Designing a minibinder against MazF

A tryptophan, the only one in the target, stands at one edge of this site, which spreads across strands and loops bearing lysines, arginines and small polar residues. The target is the mRNA interferase MazF from Pseudomonadota, and the binder is a helical protein of 81 residues.

Target sequence: MALLYQPRPGEVVMCDFQGYVAPEMIKRRPVVVLARNRRNRQLVTVVPLSTTAPNPLEAYHHQLAQSPLPNAQGIACWAKCDMVATVSLARLDRCKAGRGKYVAPMLPTPDLASIRAGVAIALGVP

Starting binder: MEEIVRRIREAIAEEDSDEFIFSLLDLAFEGDARAPRLVRRQARRAERRFAESGLSDEQKRQYVRALRIILREARRAARRS

All structures and effects here come from computation, not from experiment. The binder starts with its second helix running from the target's Lys27, Arg29 and Ser50–Thr52 to Lys96–Arg99, while its fourth helix meets the target's Ile75 and Trp78. Each round makes replacements in the best binder so far, called the template, and is judged against it.

Round 1. D16F and F29L are evaluated together, and the predicted call on binding is strongly unfavorable. In the template, loop residue Asp16 forms salt bridges with the target's Lys27 and Arg29, while Phe29, in helix 2, lies against the target's Lys96, Ala97 and Gly98. The variant has no reliable modelled placement. Losing either the charge or the broad ring could be responsible.

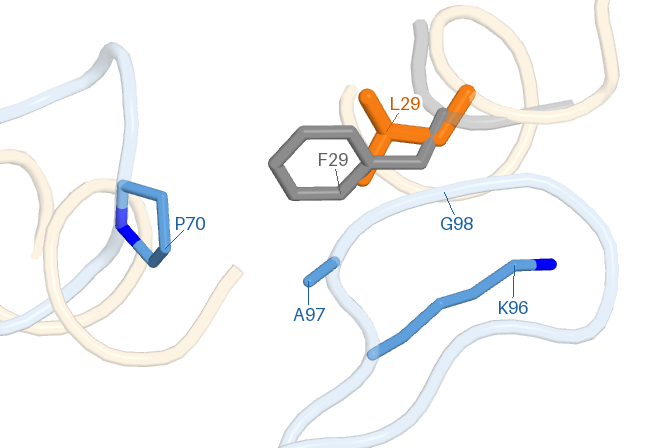
F29L near the target's Pro70, Lys96, Ala97 and Gly98, with the variant laid onto the earlier pose, the old side chain gray, the new one orange and target residues blue. Dashes in these pictures mark polar contacts in a single prediction; some don't hold up in repeat predictions, and the text doesn't count them.

Round 2. Were the binder to take on F22S and E30D, both in helix 2, the predicted result would be a large loss of binding. Phe22 covers the target's Arg29, Pro30 and Thr51, whereas the small serine makes no lasting contact. The binder's Asp30 keeps the salt bridge to the target's Lys96 but loses a backbone hydrogen bond to Arg99. The missing ring is the likelier cause, though it is not tested alone.

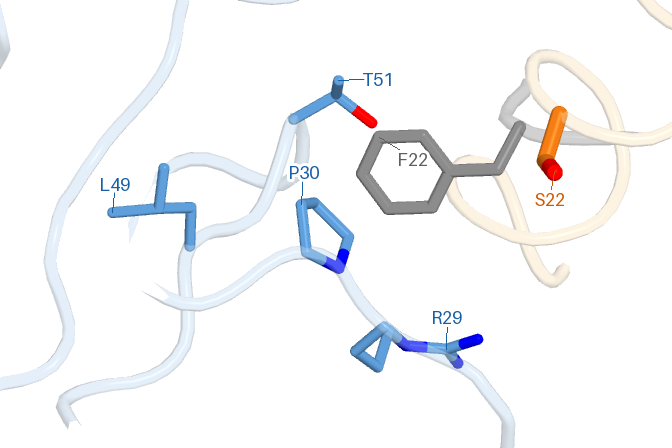
F22S beside the target's Arg29, Pro30, Leu49 and Thr51.

Round 3. One would expect the D16M, Q62M variant to bind more weakly than the template. Met16 trades the aspartate's salt bridges for packing against the target's Ile26 and Lys27. In helix 4, Met62 rests on the target's Trp78 as glutamine did. Nonpolar contact may be a poor substitute for charge beside this basic patch, but either replacement could contribute.

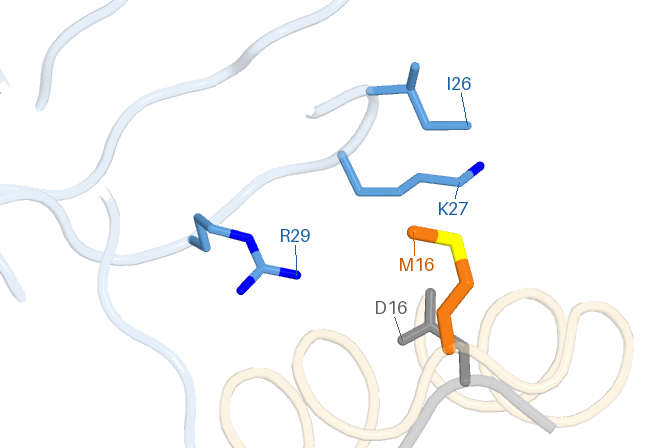
D16M with the target's Ile26, Lys27 and Arg29.

Round 4. The predicted affinity of the D18L, F29W variant comes out behind the template's. Asp18, early in helix 2, hydrogen-bonds to the side chains of the target's Ser50, Thr51 and Thr52, and to the backbone of both threonines. Leucine can only pack there. The binder's Trp29 retains the old ring's packing and adds the target's Asn71, so the lost polar network seems the readier explanation.

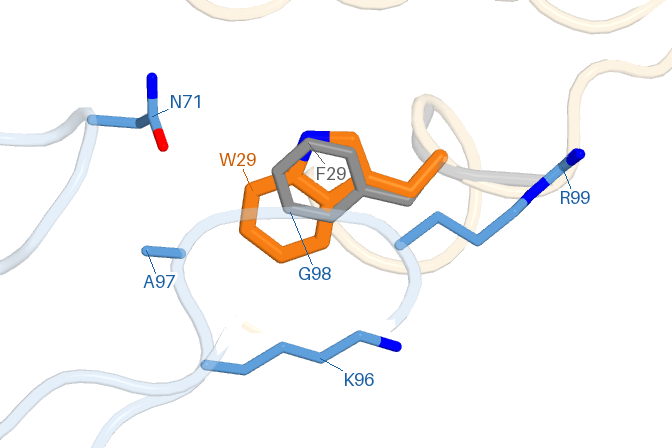
F29W with the target's Asn71 and Lys96 through Arg99, the old binder laid onto the new pose.

Round 5. On the matter of E14D, D18E, D26T and I69T, predicted binding suffers badly. In the template, Glu14 of helix 1 pairs with the target's Lys27, Asp26 grazes its Lys96, and Ile69 of helix 4 covers its Gly74 and Ile75. No dependable complex emerges for the variant. Lengthening Asp18 could upset its hydrogen bonds, and shrinking Ile69 could weaken packing, but these effects cannot be separated.

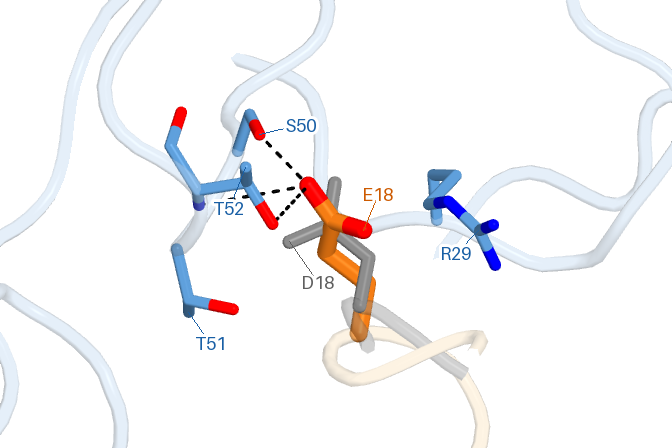
D18E near the target's Arg29, Ser50, Thr51 and Thr52.

Round 6. E14D is evaluated with R76L, and the computed call is neutral, so the template stays. The shorter Asp14 still forms a salt bridge with the target's Lys27. Position 76, in helix 4, has no persistent contact as arginine or leucine. This suggests that E14D alone does not account for round 5.

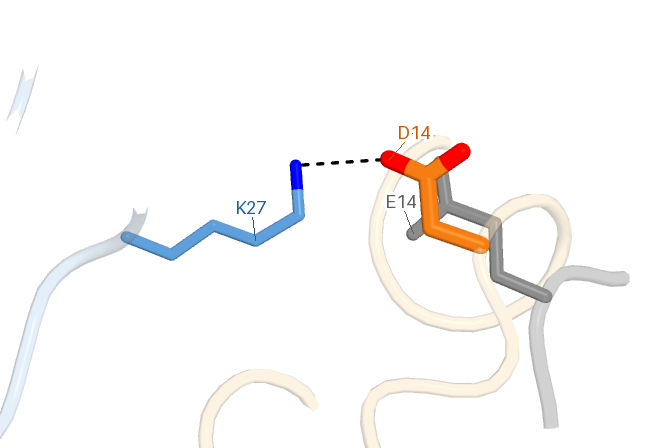
E14D beside the target's Lys27.

Round 7. Were the binder to take on E30N, G31E, R65I and R76D, a loss of binding would be expected. Neutral Asn30 gives up the salt bridge to the target's Lys96, and Ile65, in helix 4, cannot supply the arginine's hydrogen bond to the target's Gly74 backbone. Loop residue Glu31 gains packing on the target's Arg99, while Asp76 stays clear. The polar losses plausibly outweigh that gain.

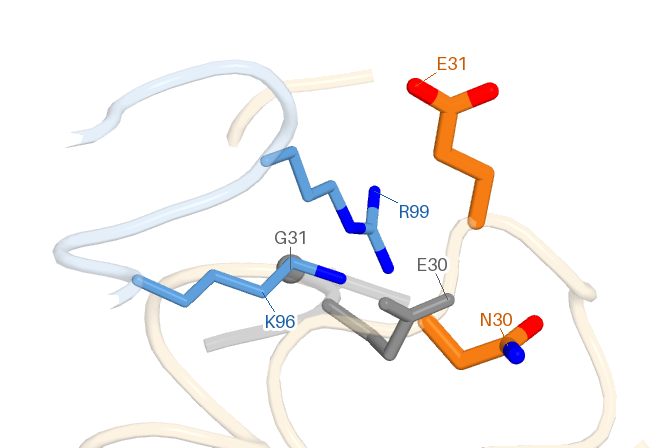
E30N and G31E with the target's Lys96 and Arg99.

Round 8. One would expect the E19W, R76H variant to bind about as tightly as the template, which is retained. Glu19, in helix 2, packs on the target's Lys27 and pairs with its Arg29. Tryptophan drops that salt bridge but lies along Lys27 and Arg28, whose long aliphatic stems can accommodate a ring. The binder's His76 stays out of contact. Position 19 apparently need not be acidic.

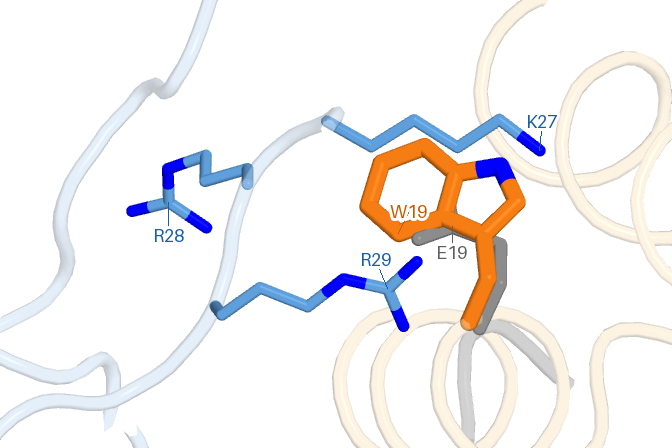
E19W with the target's Lys27, Arg28 and Arg29.

Round 9. The predicted affinity of the S56T, Q62H variant comes out ahead, and it becomes the template. Where Gln62 packed only on the target's Trp78, histidine also meets Ile75 and Ala76 and hydrogen-bonds to the Thr51 backbone. A compact polar ring seems suited to this mix of nonpolar surface and exposed backbone. Loop residue Thr56 newly brushes the target's Asn55 and may share the credit.

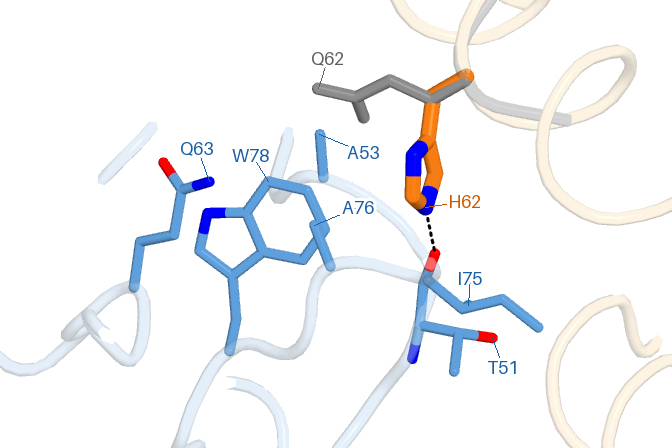
Q62H among the target's Thr51, Ala53, Gln63, Ile75, Ala76 and Trp78.

Round 10. On the matter of F29Y and E47R, predicted binding improves, and both are carried forward. The binder's Tyr29 keeps its ring against the target's Pro70 and Lys96–Gly98 and adds a hydrogen bond to the Pro70 backbone, which phenylalanine's side chain cannot make. Arg47, in helix 3, is out of contact, like the glutamate before it. The hydroxyl is the natural explanation, although the charge reversal could act indirectly.

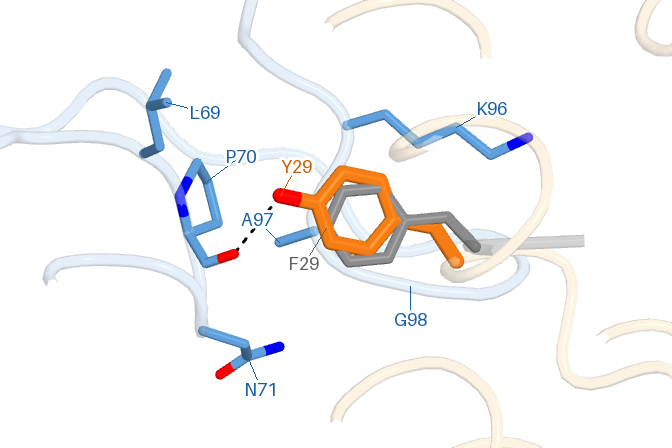
F29Y with the target's Leu69, Pro70, Asn71, Lys96, Ala97 and Gly98.

Round 11. D18E, E19S, E30L and R76Y are evaluated together, and the predicted call is unfavorable. The longer Glu18 forms a salt bridge with the target's Arg29 but loses the hydrogen bonds to Thr52 and the Thr51 side chain. Ser19 reduces a salt bridge with that arginine to a hydrogen bond, Leu30 forfeits the pairing with the target's Lys96, and Tyr76 makes no lasting contact. Aspartate's length probably matters at position 18, though other losses accompany it.

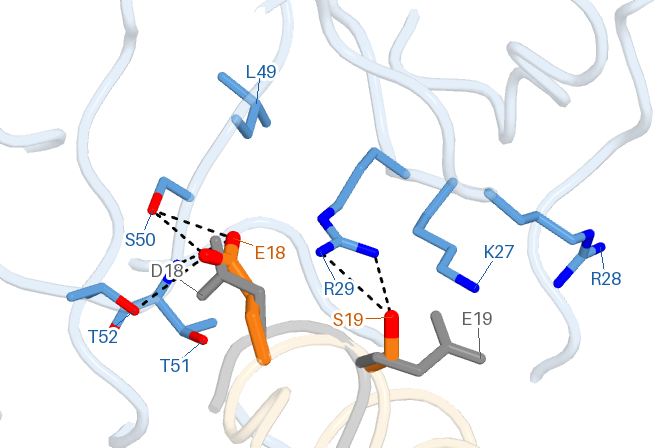
D18E and E19S with the target's Lys27 through Arg29 and Leu49 through Thr52.

Round 12. Were the binder to take on D26Y and R34E, the result would be essentially no change in predicted binding, and the template stands. Asp26, in helix 2, only skims the target's Lys96. Tyrosine packs on Lys96 and Met14 and hydrogen-bonds to the Lys96 backbone, while position 34, in helix 3, remains out of contact. The contacts do not explain why no gain follows.

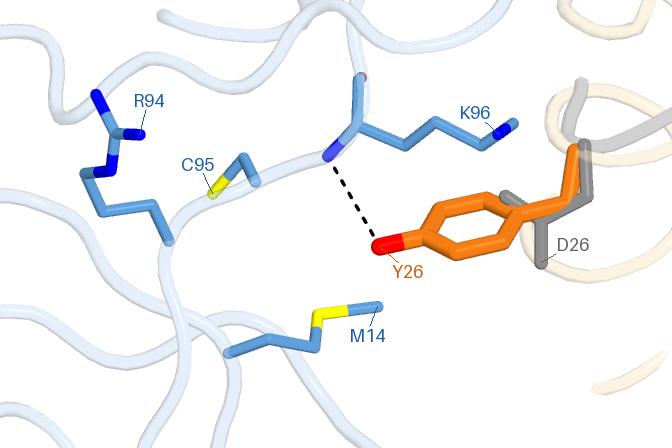
D26Y with the target's Met14, Arg94, Cys95 and Lys96.

Round 13. One would expect the E14L, D18Q, L25F, Y29W variant to bind far more weakly than the template. It removes the acids at binder positions 14 and 18 and the hydroxyl at 29, and enlarges Leu25, which lightly touches the target's Leu69, Ala72 and Ile75. The complex cannot be modelled with confidence, so lost polar bonds and crowding both remain possible causes.

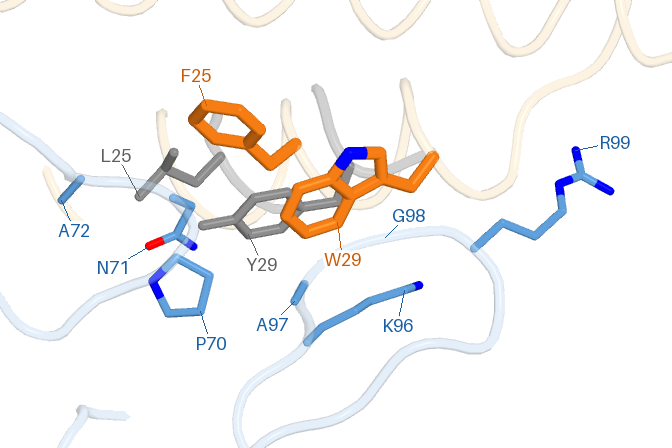
Y29W and L25F near the target's Pro70 through Ala72 and Lys96 through Arg99.

Round 14. The computed affinity of the E19Q, Q42L variant comes out about even, leaving the template in place. Gln19 still packs on the target's Lys27 and exchanges the Arg29 salt bridge for a hydrogen bond to the Arg28 backbone. The binder's Asp18 now pairs with Arg29, perhaps compensating, while Asp16 loses its salt bridges. Position 42, in helix 3, makes no contact before or after.

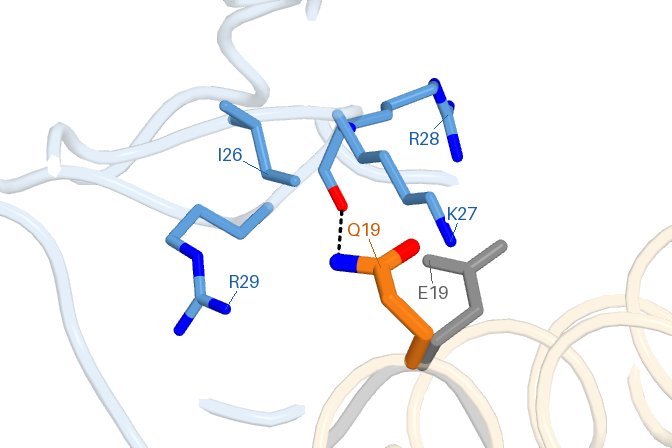
E19Q with the target's Ile26, Lys27, Arg28 and Arg29.

Round 15. On the matter of E19Q, D26Y, E73L and S81N, predicted binding is largely unaffected, and none is kept. Gln19 behaves as before, and Tyr26 packs on the target's Lys96. Leu73, in helix 4, gives up glutamate's hydrogen bond to the target's Asn71 and only grazes it. The binder's last residue brushes the target's Arg99 either way. Small gains and losses may cancel.

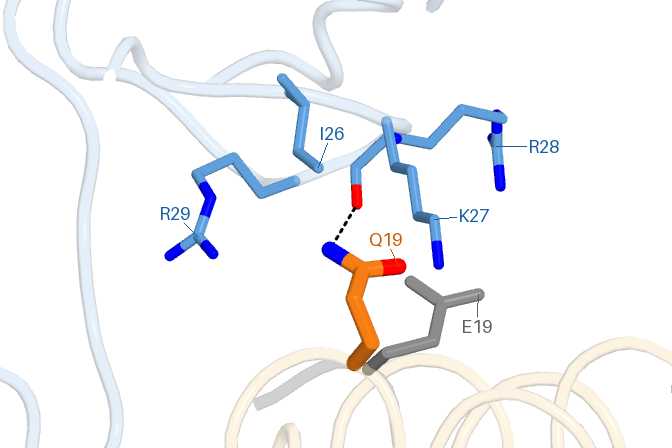
E19Q beside the target's Ile26 through Arg29.

Round 16. S17E, L25V, Y29L and T56S are evaluated together, and the predicted call is unfavorable. The binder's Glu17 preserves serine's hydrogen bond to the target's Thr52, but the other replacements all shrink side chains. Leu29 loses both packing and hydrogen bonding at the target's Pro70, Val25 no longer reaches its Leu69, and Ser56 loosens on its Asn55. Losing the tyrosine is a plausible main cause, consistent with round 10.

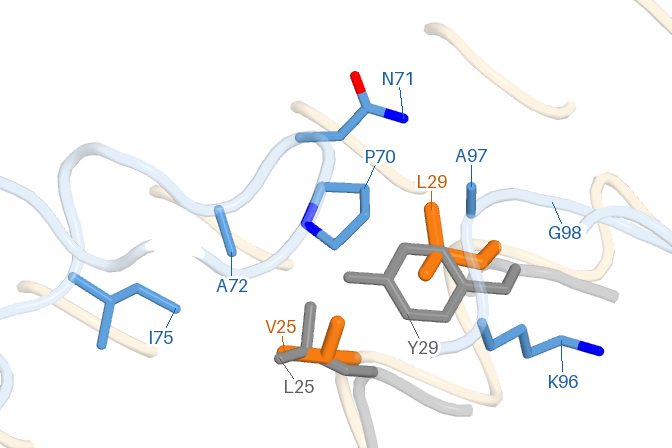
Y29L and L25V with the target's Pro70 through Ala72, Ile75 and Lys96 through Gly98.

Round 17. Were the binder to take on E14K and A66V, the modelled result would be a loss of binding. Lys14 puts a positive charge where glutamate paired with the target's Lys27, and the contact disappears. Val66, in helix 4, still packs on the target's Ile75, but the binder's His62 leaves Trp78 and Gln59 loses its hydrogen bond to the target's Ala53 backbone. Charge repulsion, a helix nudged by extra bulk, or both could be responsible.

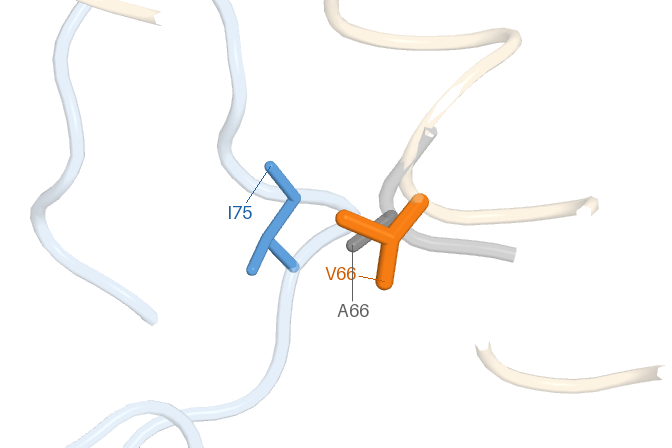
A66V against the target's Ile75.

Round 18. One would expect the E19Q, D26Y, P36L, E73L variant to bind more tightly, and it becomes the template. Gln19, Tyr26 and Leu73 repeat their contacts from round 15. The binder's Asp18 again pairs with the target's Arg29, while its Ile21 gains packing on Ile75 and its Phe22 on Ser50. This variant differs from round 15 only in having P36L and retaining Ser81. Leu36 does not touch the target, so direct contacts leave the gain unexplained, though removing a proline may steady helix 3.

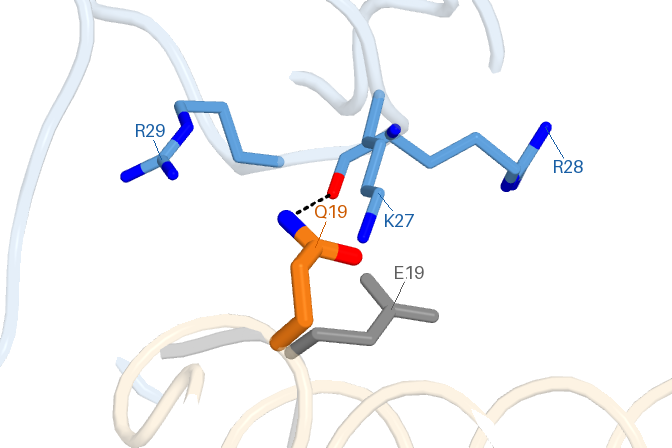
E19Q with the target's Lys27, Arg28 and Arg29.

The best design overall carries E19Q, D26Y, F29Y, P36L, E47R, S56T, Q62H and E73L. It is predicted to bind far better than the starting design, and its interface is modelled with confidence.

Final binder: MEEIVRRIREAIAEEDSDQFIFSLLYLAYEGDARALRLVRRQARRARRRFAESGLTDEQKRHYVRALRIILRLARRAARRS

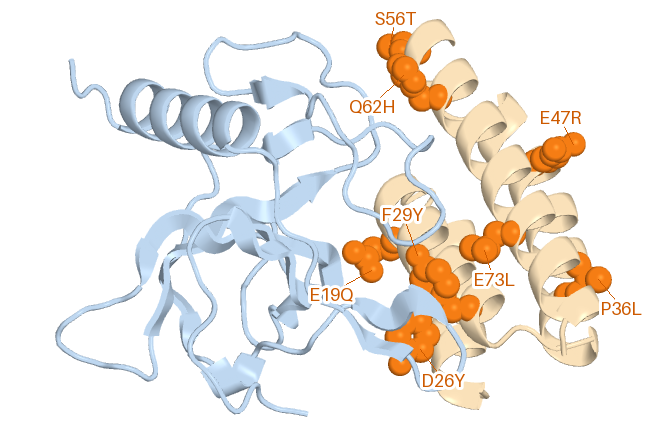
The whole final complex, with the target pale blue, the binder pale orange and side chains that differ from the start as orange spheres.

What does this target want? Because replacements always come in groups, each preference is an inference. On helix 2, the predictions favor a short acid, Asp18, to bond with the target's Ser50–Thr52, and an aromatic Phe22 over its Arg29, Pro30 and Thr51. They favor tyrosine at binder position 29, with its ring on the target's Lys96–Gly98 and its hydroxyl at the Pro70 backbone. Acids at binder positions 14 and 30 complement the target's Lys27 and Lys96.

On helix 4, the predictions favor histidine at 62 against the target's Trp78, and a small Ala66 with nonpolar Ile69 and Ile70 around its Ile75. The binder's Arg65 adds a hydrogen bond to the target's Gly74 backbone. Binder positions 19, 26, 73 and 76 appear more tolerant.

The predictions argue against replacing Asp18, shrinking the rings at binder positions 22 and 29, or putting nonpolar or positive side chains in place of the acids at 14, 16 and 30 that face this basic surface.